# Nanobody variants against a Flavobacteriaceae dehydratase

The target was (3R)-hydroxymyristoyl-[acyl carrier protein] dehydratase from Flavobacteriaceae.

Target sequence: MILEGFYEVSNTAVAGDTAVTTLKINKDHKIYKGHFPGRPVTPGVVLMQLFKEEAERIFNKKLQLVRADNVKFTTVFDPTLDNELILDSNLTKAGEFIKLKGIAKTKSFIVLKINSLYKVC

Starting nanobody, numbered sequentially along the chain: EVQLVESGGGLVQAGGSLRLFCAASGFTFSDARLAWLRQAPGKRREWVAYISSLGFAEYADSVRDRFTISRDNAKNTVSLQMNSLKPEDTAIYFCAAAVGRRYFDVDDLGDYDHWGQGTQVTVSS

This is the structural model for those sequences.
């Protein structure tokens, strides 16, 4: 698994029509080692993978990313400052497709907004 | 007590239009997912249109570009504008809501928590 040892799920709750999942990010993960000048930077592809794994967990199904739309990175996530990352996701399945509208955020700021489309494998 | 009450059904000629309304009470409307489903004689109930709490809409392929779902959170209503109606649109139309769910499958009737009694739409040729 590409994200092995990267995070643990602390909690998943419901707010309105979204799933709200708190992740504890491993600041010592190999993704952060030696390849980031000065401060660790979480790659955008890793943040997108977190949402795919969130959808897979919630639907209990293997998914394939079909496309990601309106991906907006607003702030760099640095796990040495705060290792909690919140995924706030609206998840709707229609037929074989799952549509996700997600916000990744810390207690202080939004990191990423994304619309993604997955297909059930 | 949760209530969903549909209105606006009736008889219309092919090519015509109707607007359905659904008045909701007894739950936090602004947090809910809302949908229209229909059941034609001898057929299974099927999803027609969906609208999220934030106003994002999805449609079944058979009605895309002809039907428009909208919601009014101030009045606790969801509506379905149906244009270019065809005889195959003849059905009982149901308003439905899903509340407090981590995810939602439009095709899983068990994911809808509340249902209206339905309103008949008949499209003559």

All structures and outcomes described here were computed predictions, and none was verified by measurement.

## 1. S52N

Adding S52N to the binder was predicted to make binding far weaker. In the starting design, S52 of CDR2 only grazed target D17. The variant could not be placed confidently on the target, and so slight an original contact did not explain so large a loss. The starting design remained the parent, the best design so far.

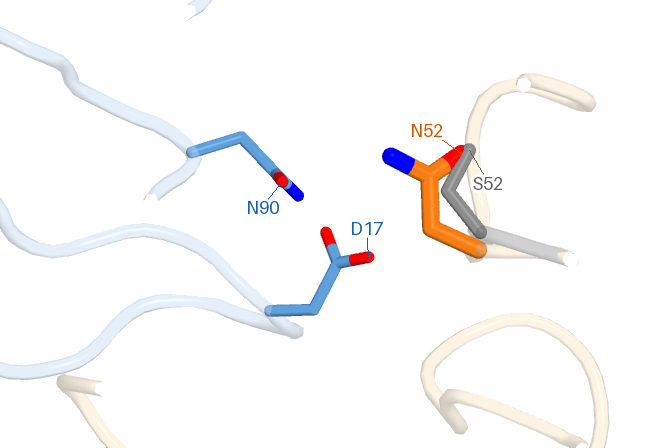
S52N laid onto the parent's pose, with the old side chain in gray, the new one in orange, and target D17 and N90 in blue. Only one of the repeated predictions is pictured each time, with dashes for its possible hydrogen bonds; the discussion ignores those that don't recur across predictions.

## 2. R102V

The binder with R102V was a stronger predicted hit than the parent. Both side chains at this CDR3 position rested against target V14 and A19, and binder R33 gained a hydrogen bond to target T92. A compact, uncharged valine probably suited these nonpolar strand residues better than a flexible arginine. R102V was carried forward.

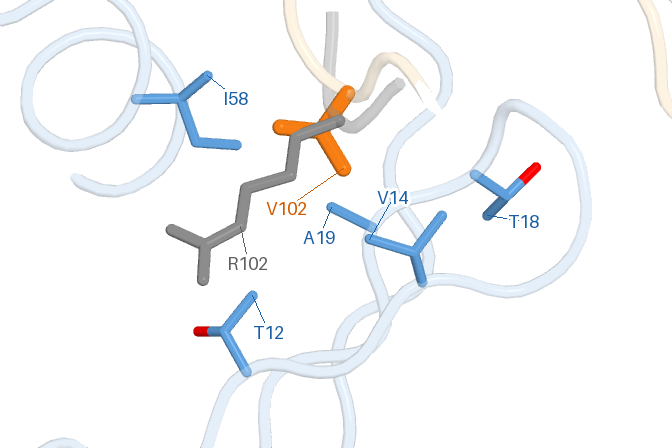
R102V beside target V14, A19 and I58.

## 3. R33Y and G110S

With R33Y and G110S, the modelled binder underperformed the parent by a wide margin. R33 in CDR1 had lain against target D17 and hydrogen-bonded to target T92 and the backbone of D17 and L91. G110 in CDR3 had made no lasting contact. The variant had no reliable pose. Losing the arginine was the likelier cause, although the replacements were not separated.

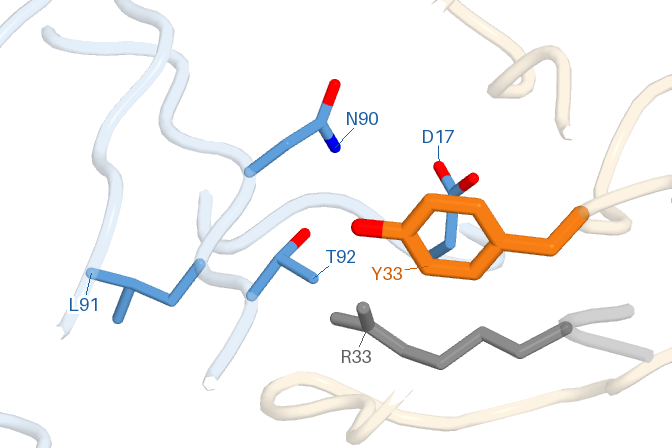
R33Y beside target D17, L91 and T92.

## 4. R33Q

Predicted binding by the R33Q variant trailed far behind that of the parent. Glutamine still leaned on target D17 but made none of the arginine's hydrogen bonds. Its shorter side chain, with fewer donors, probably could not span the backbone of target D17 and L91.

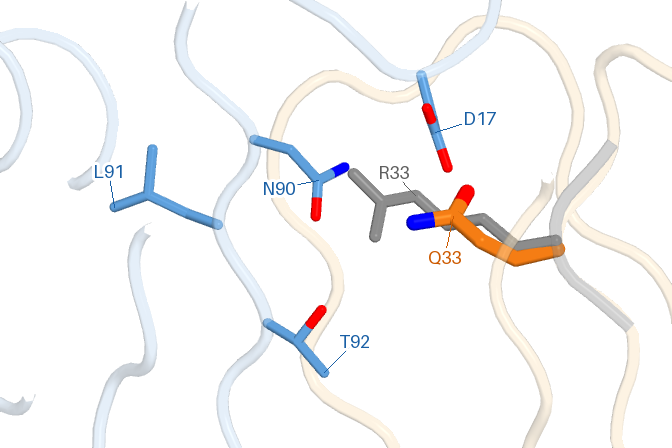
R33Q with target D17, N90, L91 and T92.

## 5. S53D and F56I

The computed effect of S53D with F56I was strongly unfavorable for binding. In CDR2, S53 had hydrogen-bonded to target D17 through both backbone and side chain, while F56 lay against target K101. No dependable pose emerged for the variant. Placing a negative charge beside D17 may have caused repulsion, but removing the aromatic ring could also have contributed.

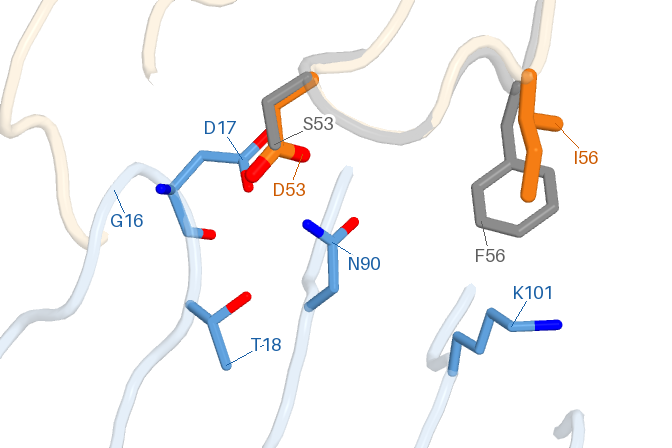
S53D and F56I laid onto the parent's pose, near target D17 and K101.

## 6. S52N and L54E

Relative to the parent, S52N with L54E raised the predicted affinity. L54 in CDR2 had lacked a steady partner, whereas E54 formed a salt bridge with target K101. Binder N52 only brushed target D17 and N90, and binder R33 lost its hydrogen bond to target T92.

S52N alone had fared badly in trial 1, so its effect apparently depended on context, which now included binder E54 and V102. Both replacements were carried forward.

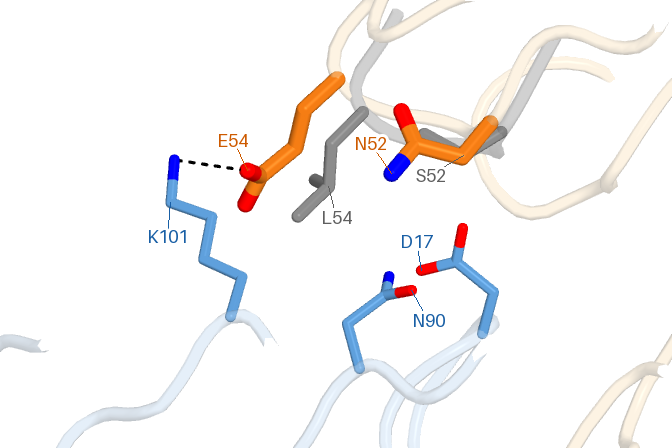
S52N and L54E with target D17, N90 and K101.

## 7. R33H

Introducing R33H was expected to weaken binding greatly. The parent's arginine had hydrogen-bonded to the backbone of target D17 and L91, and the histidine variant found no convincing placement. Histidine is shorter and mostly uncharged, and probably could not reproduce those bonds.

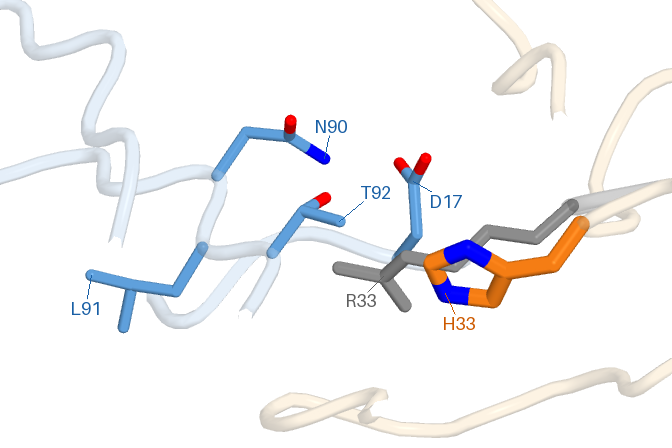
R33H near target D17, L91 and T92.

## 8. E54Q

The binder with E54Q was predicted to be a hit comparable to the parent. Glutamine gave up the salt bridge to target K101 and only skimmed target T18, while binder R33 regained its hydrogen bond to target T92. Either the salt bridge contributed little or the regained bond offset its loss. The parent kept E54.

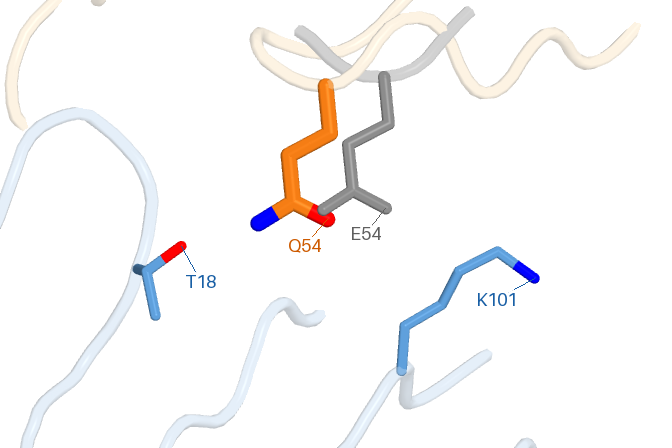
E54Q with target T18 and K101.

## 9. R33N and V102M

Carrying R33N and V102M, the modelled binder performed far below the parent. N33 scarcely reached target D17 and lacked the arginine's bonds to the target backbone, and binder Y50 lost its hydrogen bond to target T92.

V102 had touched target V14 and I58 in this parent, and methionine extended that contact to T12 and A19. Any benefit was probably outweighed by losing R33, but V102M was never tried alone.

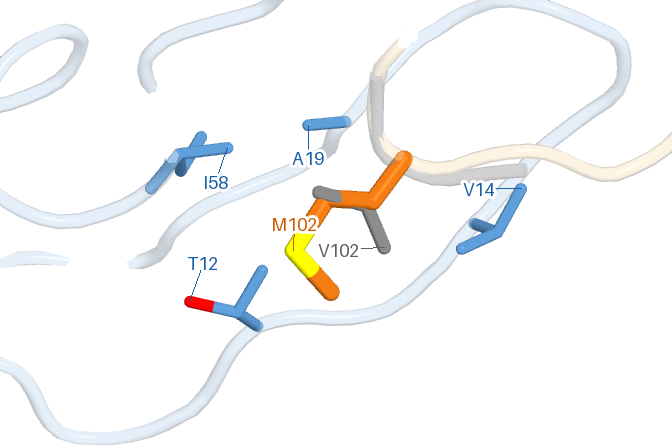
V102M among target T12, V14, A19 and I58.

## 10. F104A and D107E

Computed binding by the variant with F104A and D107E fell far short of the parent's. In CDR3, F104 had made backbone-to-backbone hydrogen bonds with target strand residues L91 and K93, and D107 had bonded to the backbone of target G95. The variant's placement was uncertain. Alanine offers the same backbone groups, so the ring may have helped position them, though the longer glutamate might also have fitted poorly.

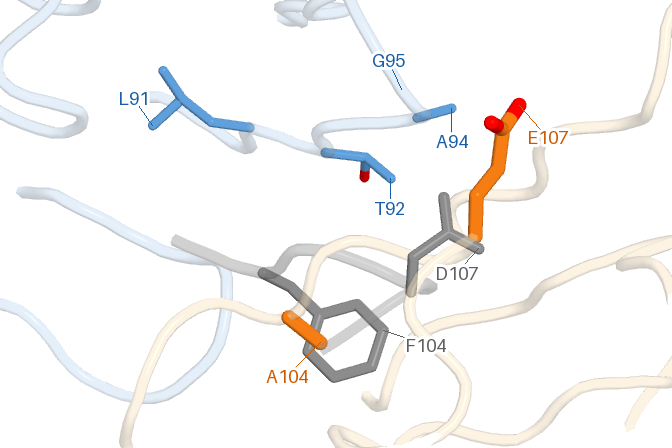
F104A and D107E along target L91, T92, A94 and G95.

## 11. F56D

The predicted effect of F56D was favorable for binding. Phenylalanine had rested against target K101, and aspartate formed a salt bridge with it. A complementary charge seemed to suit this lysine better than an aromatic ring. F56D was carried forward.

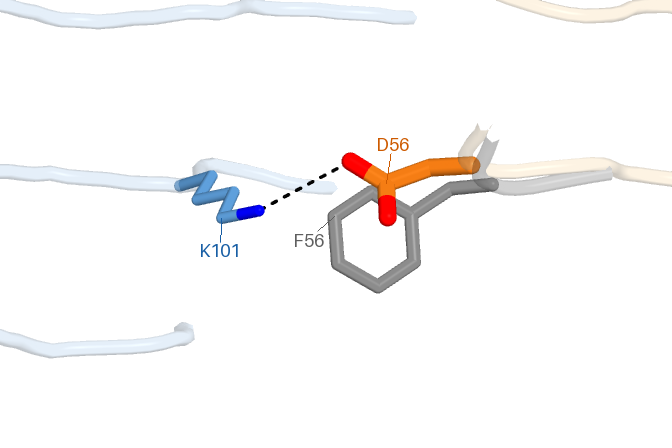
F56D beside target K101.

## 12. E54R and Y103R

Together, E54R and Y103R lifted the modelled affinity above the parent's. R54 lost the salt bridge to target K101 and only lightly touched that residue and N90. In CDR3, R103 lay against target helix residues I58 and F59 as tyrosine had, plausibly using the nonpolar stretch of its side chain.

Elsewhere, binder framework residue W47 settled against target A94, binder N52 gained a hydrogen bond to target N90, and binder F104 lost its backbone bond to target L91. Neither replacement could be credited separately, and both were carried forward.

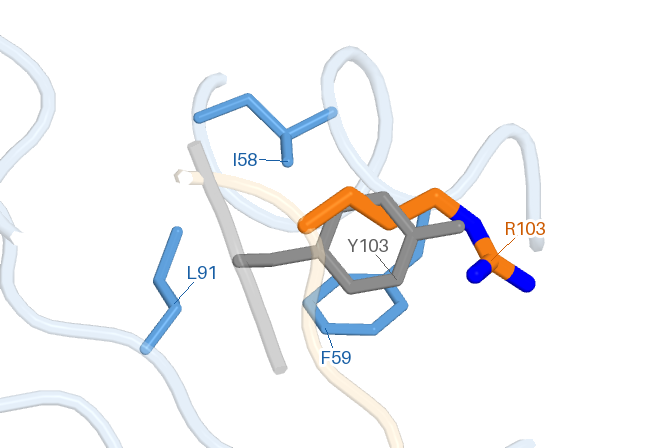
Y103R with target I58, F59 and L91.

## 13. F104L

Adding F104L was predicted to make binding much weaker. Leucine lost the backbone hydrogen bond to target K93 and hardly met that residue, and the pose shifted. Binder R33 traded its bonds to the target backbone for a salt bridge with target D17, which also gained hydrogen bonds from binder Y50 and N52. Binder D31 left target G16.

The new bonds did not compensate. As trial 10 had hinted, the phenylalanine ring probably held CDR3 in register with the target strand.

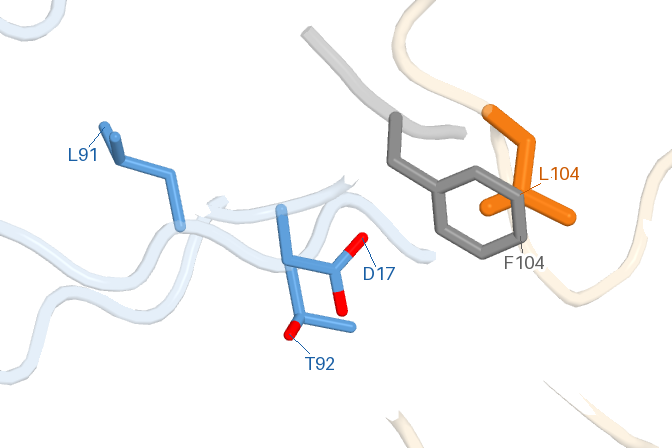
F104L near target D17, L91 and T92.

## 14. Y50F

The binder with Y50F was about as strong a predicted hit as the parent. Removing the hydroxyl from this CDR2 residue removed its hydrogen bond to target T92, but the ring stayed against T92. The bond therefore seemed dispensable. The parent kept Y50.

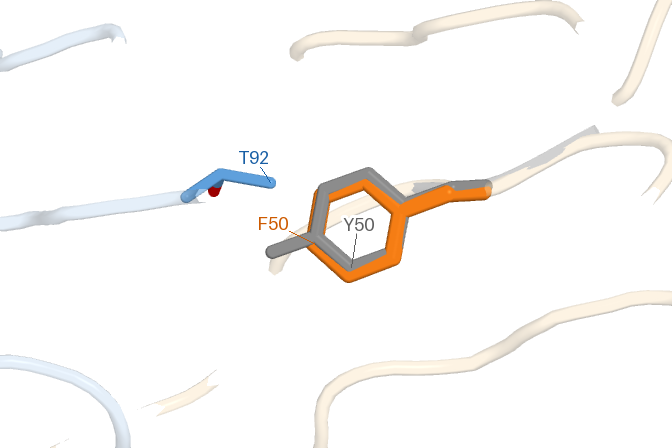
Y50F beside target T92.

## 15. R33Y and R103Y

With R33Y and R103Y, the binder was predicted to underperform the parent severely. Y33 lay against target D17 and T92 without the arginine's hydrogen bonds, and Y103 contacted target F59 and K93 instead of I58 and F59. Target K101 switched its salt bridge from binder D56 to E58, and its backbone gained a hydrogen bond with binder R54. Binder W47 left target A94.

Earlier parents had tolerated Y103, which pointed to R33Y as the likelier cause.

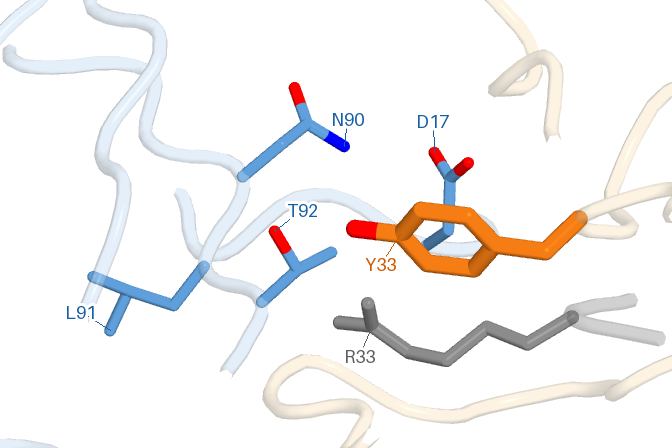
R33Y with target D17, N90, L91 and T92.

## 16. V106Y

Predicted binding by the V106Y variant lagged far behind the parent's. Tyrosine at this CDR3 position touched target T92 as well as A94, but lost valine's backbone hydrogen bond with target K93. Binder D107 lost its bond to target G95, and binder W47 parted from target A94.

New contacts from binder R33 to target D17 and N90, and from binder N52 to N90, did not make up the loss. The bulky ring probably pushed CDR3 away from the strand.

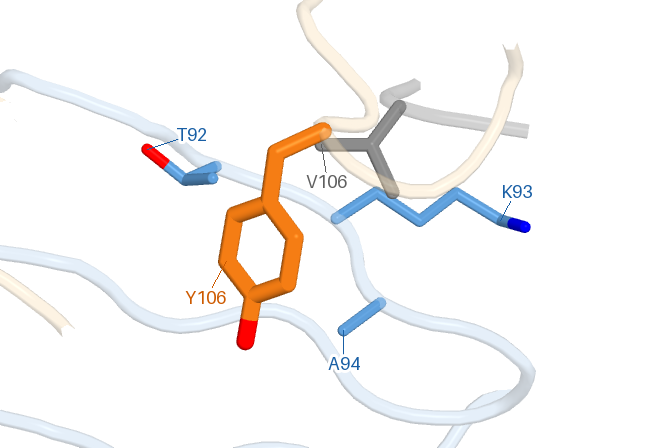
V106Y beside target T92, K93 and A94.

## The best design and what the target favored

The best design came from trial 12, with predicted binding far better than that of the start. It carried S52N, L54R, F56D, R102V and Y103R.

Final sequence: EVQLVESGGGLVQAGGSLRLFCAASGFTFSDARLAWLRQAPGKRREWVAYINSRGDAEYADSVRDRFTISRDNAKNTVSLQMNSLKPEDTAIYFCAAAVGRVRFDVDDLGDYDHWGQGTQVTVSS

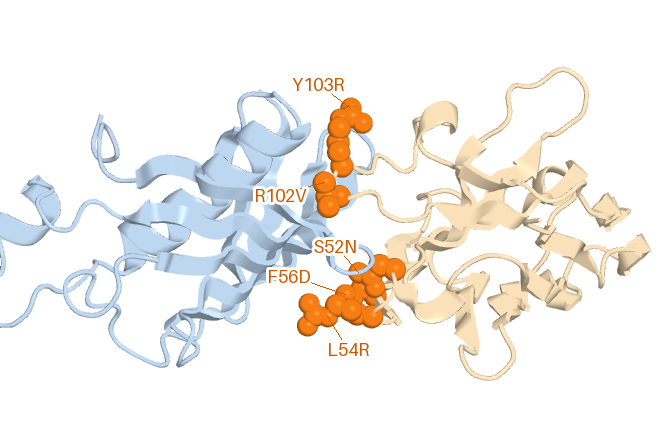
The final complex, with the target in pale blue, the binder in pale orange, and side chains that differ from the start as orange spheres.

The predictions favored a binder that gripped the target's backbone. Arginine at binder position 33 linked the backbone of target D17 and L91, and every variant lacking it fared far worse. In CDR3, aromatic F104 and compact V106 paired their backbones with target K93, supported by a salt bridge from binder D105 to K93 and a hydrogen bond from binder D107 to target G95.

Around this core, the predictions favored valine at binder position 102 against target V14 and A19, and aspartate at 56 facing target K101. The best design also kept binder S53 bonded to target D17 and binder E58 paired with target K99, though neither was tested alone. Binder positions 50, 54 and 103 were more forgiving: 50 accepted tyrosine or phenylalanine, 54 accepted long polar side chains of differing charge, and 103 accepted tyrosine or arginine.

The predictions argued against replacing binder R33, shrinking F104 or putting a bulky ring at 106, and less certainly against an acid at 53. Extra contacts elsewhere did not rescue variants that disturbed the core.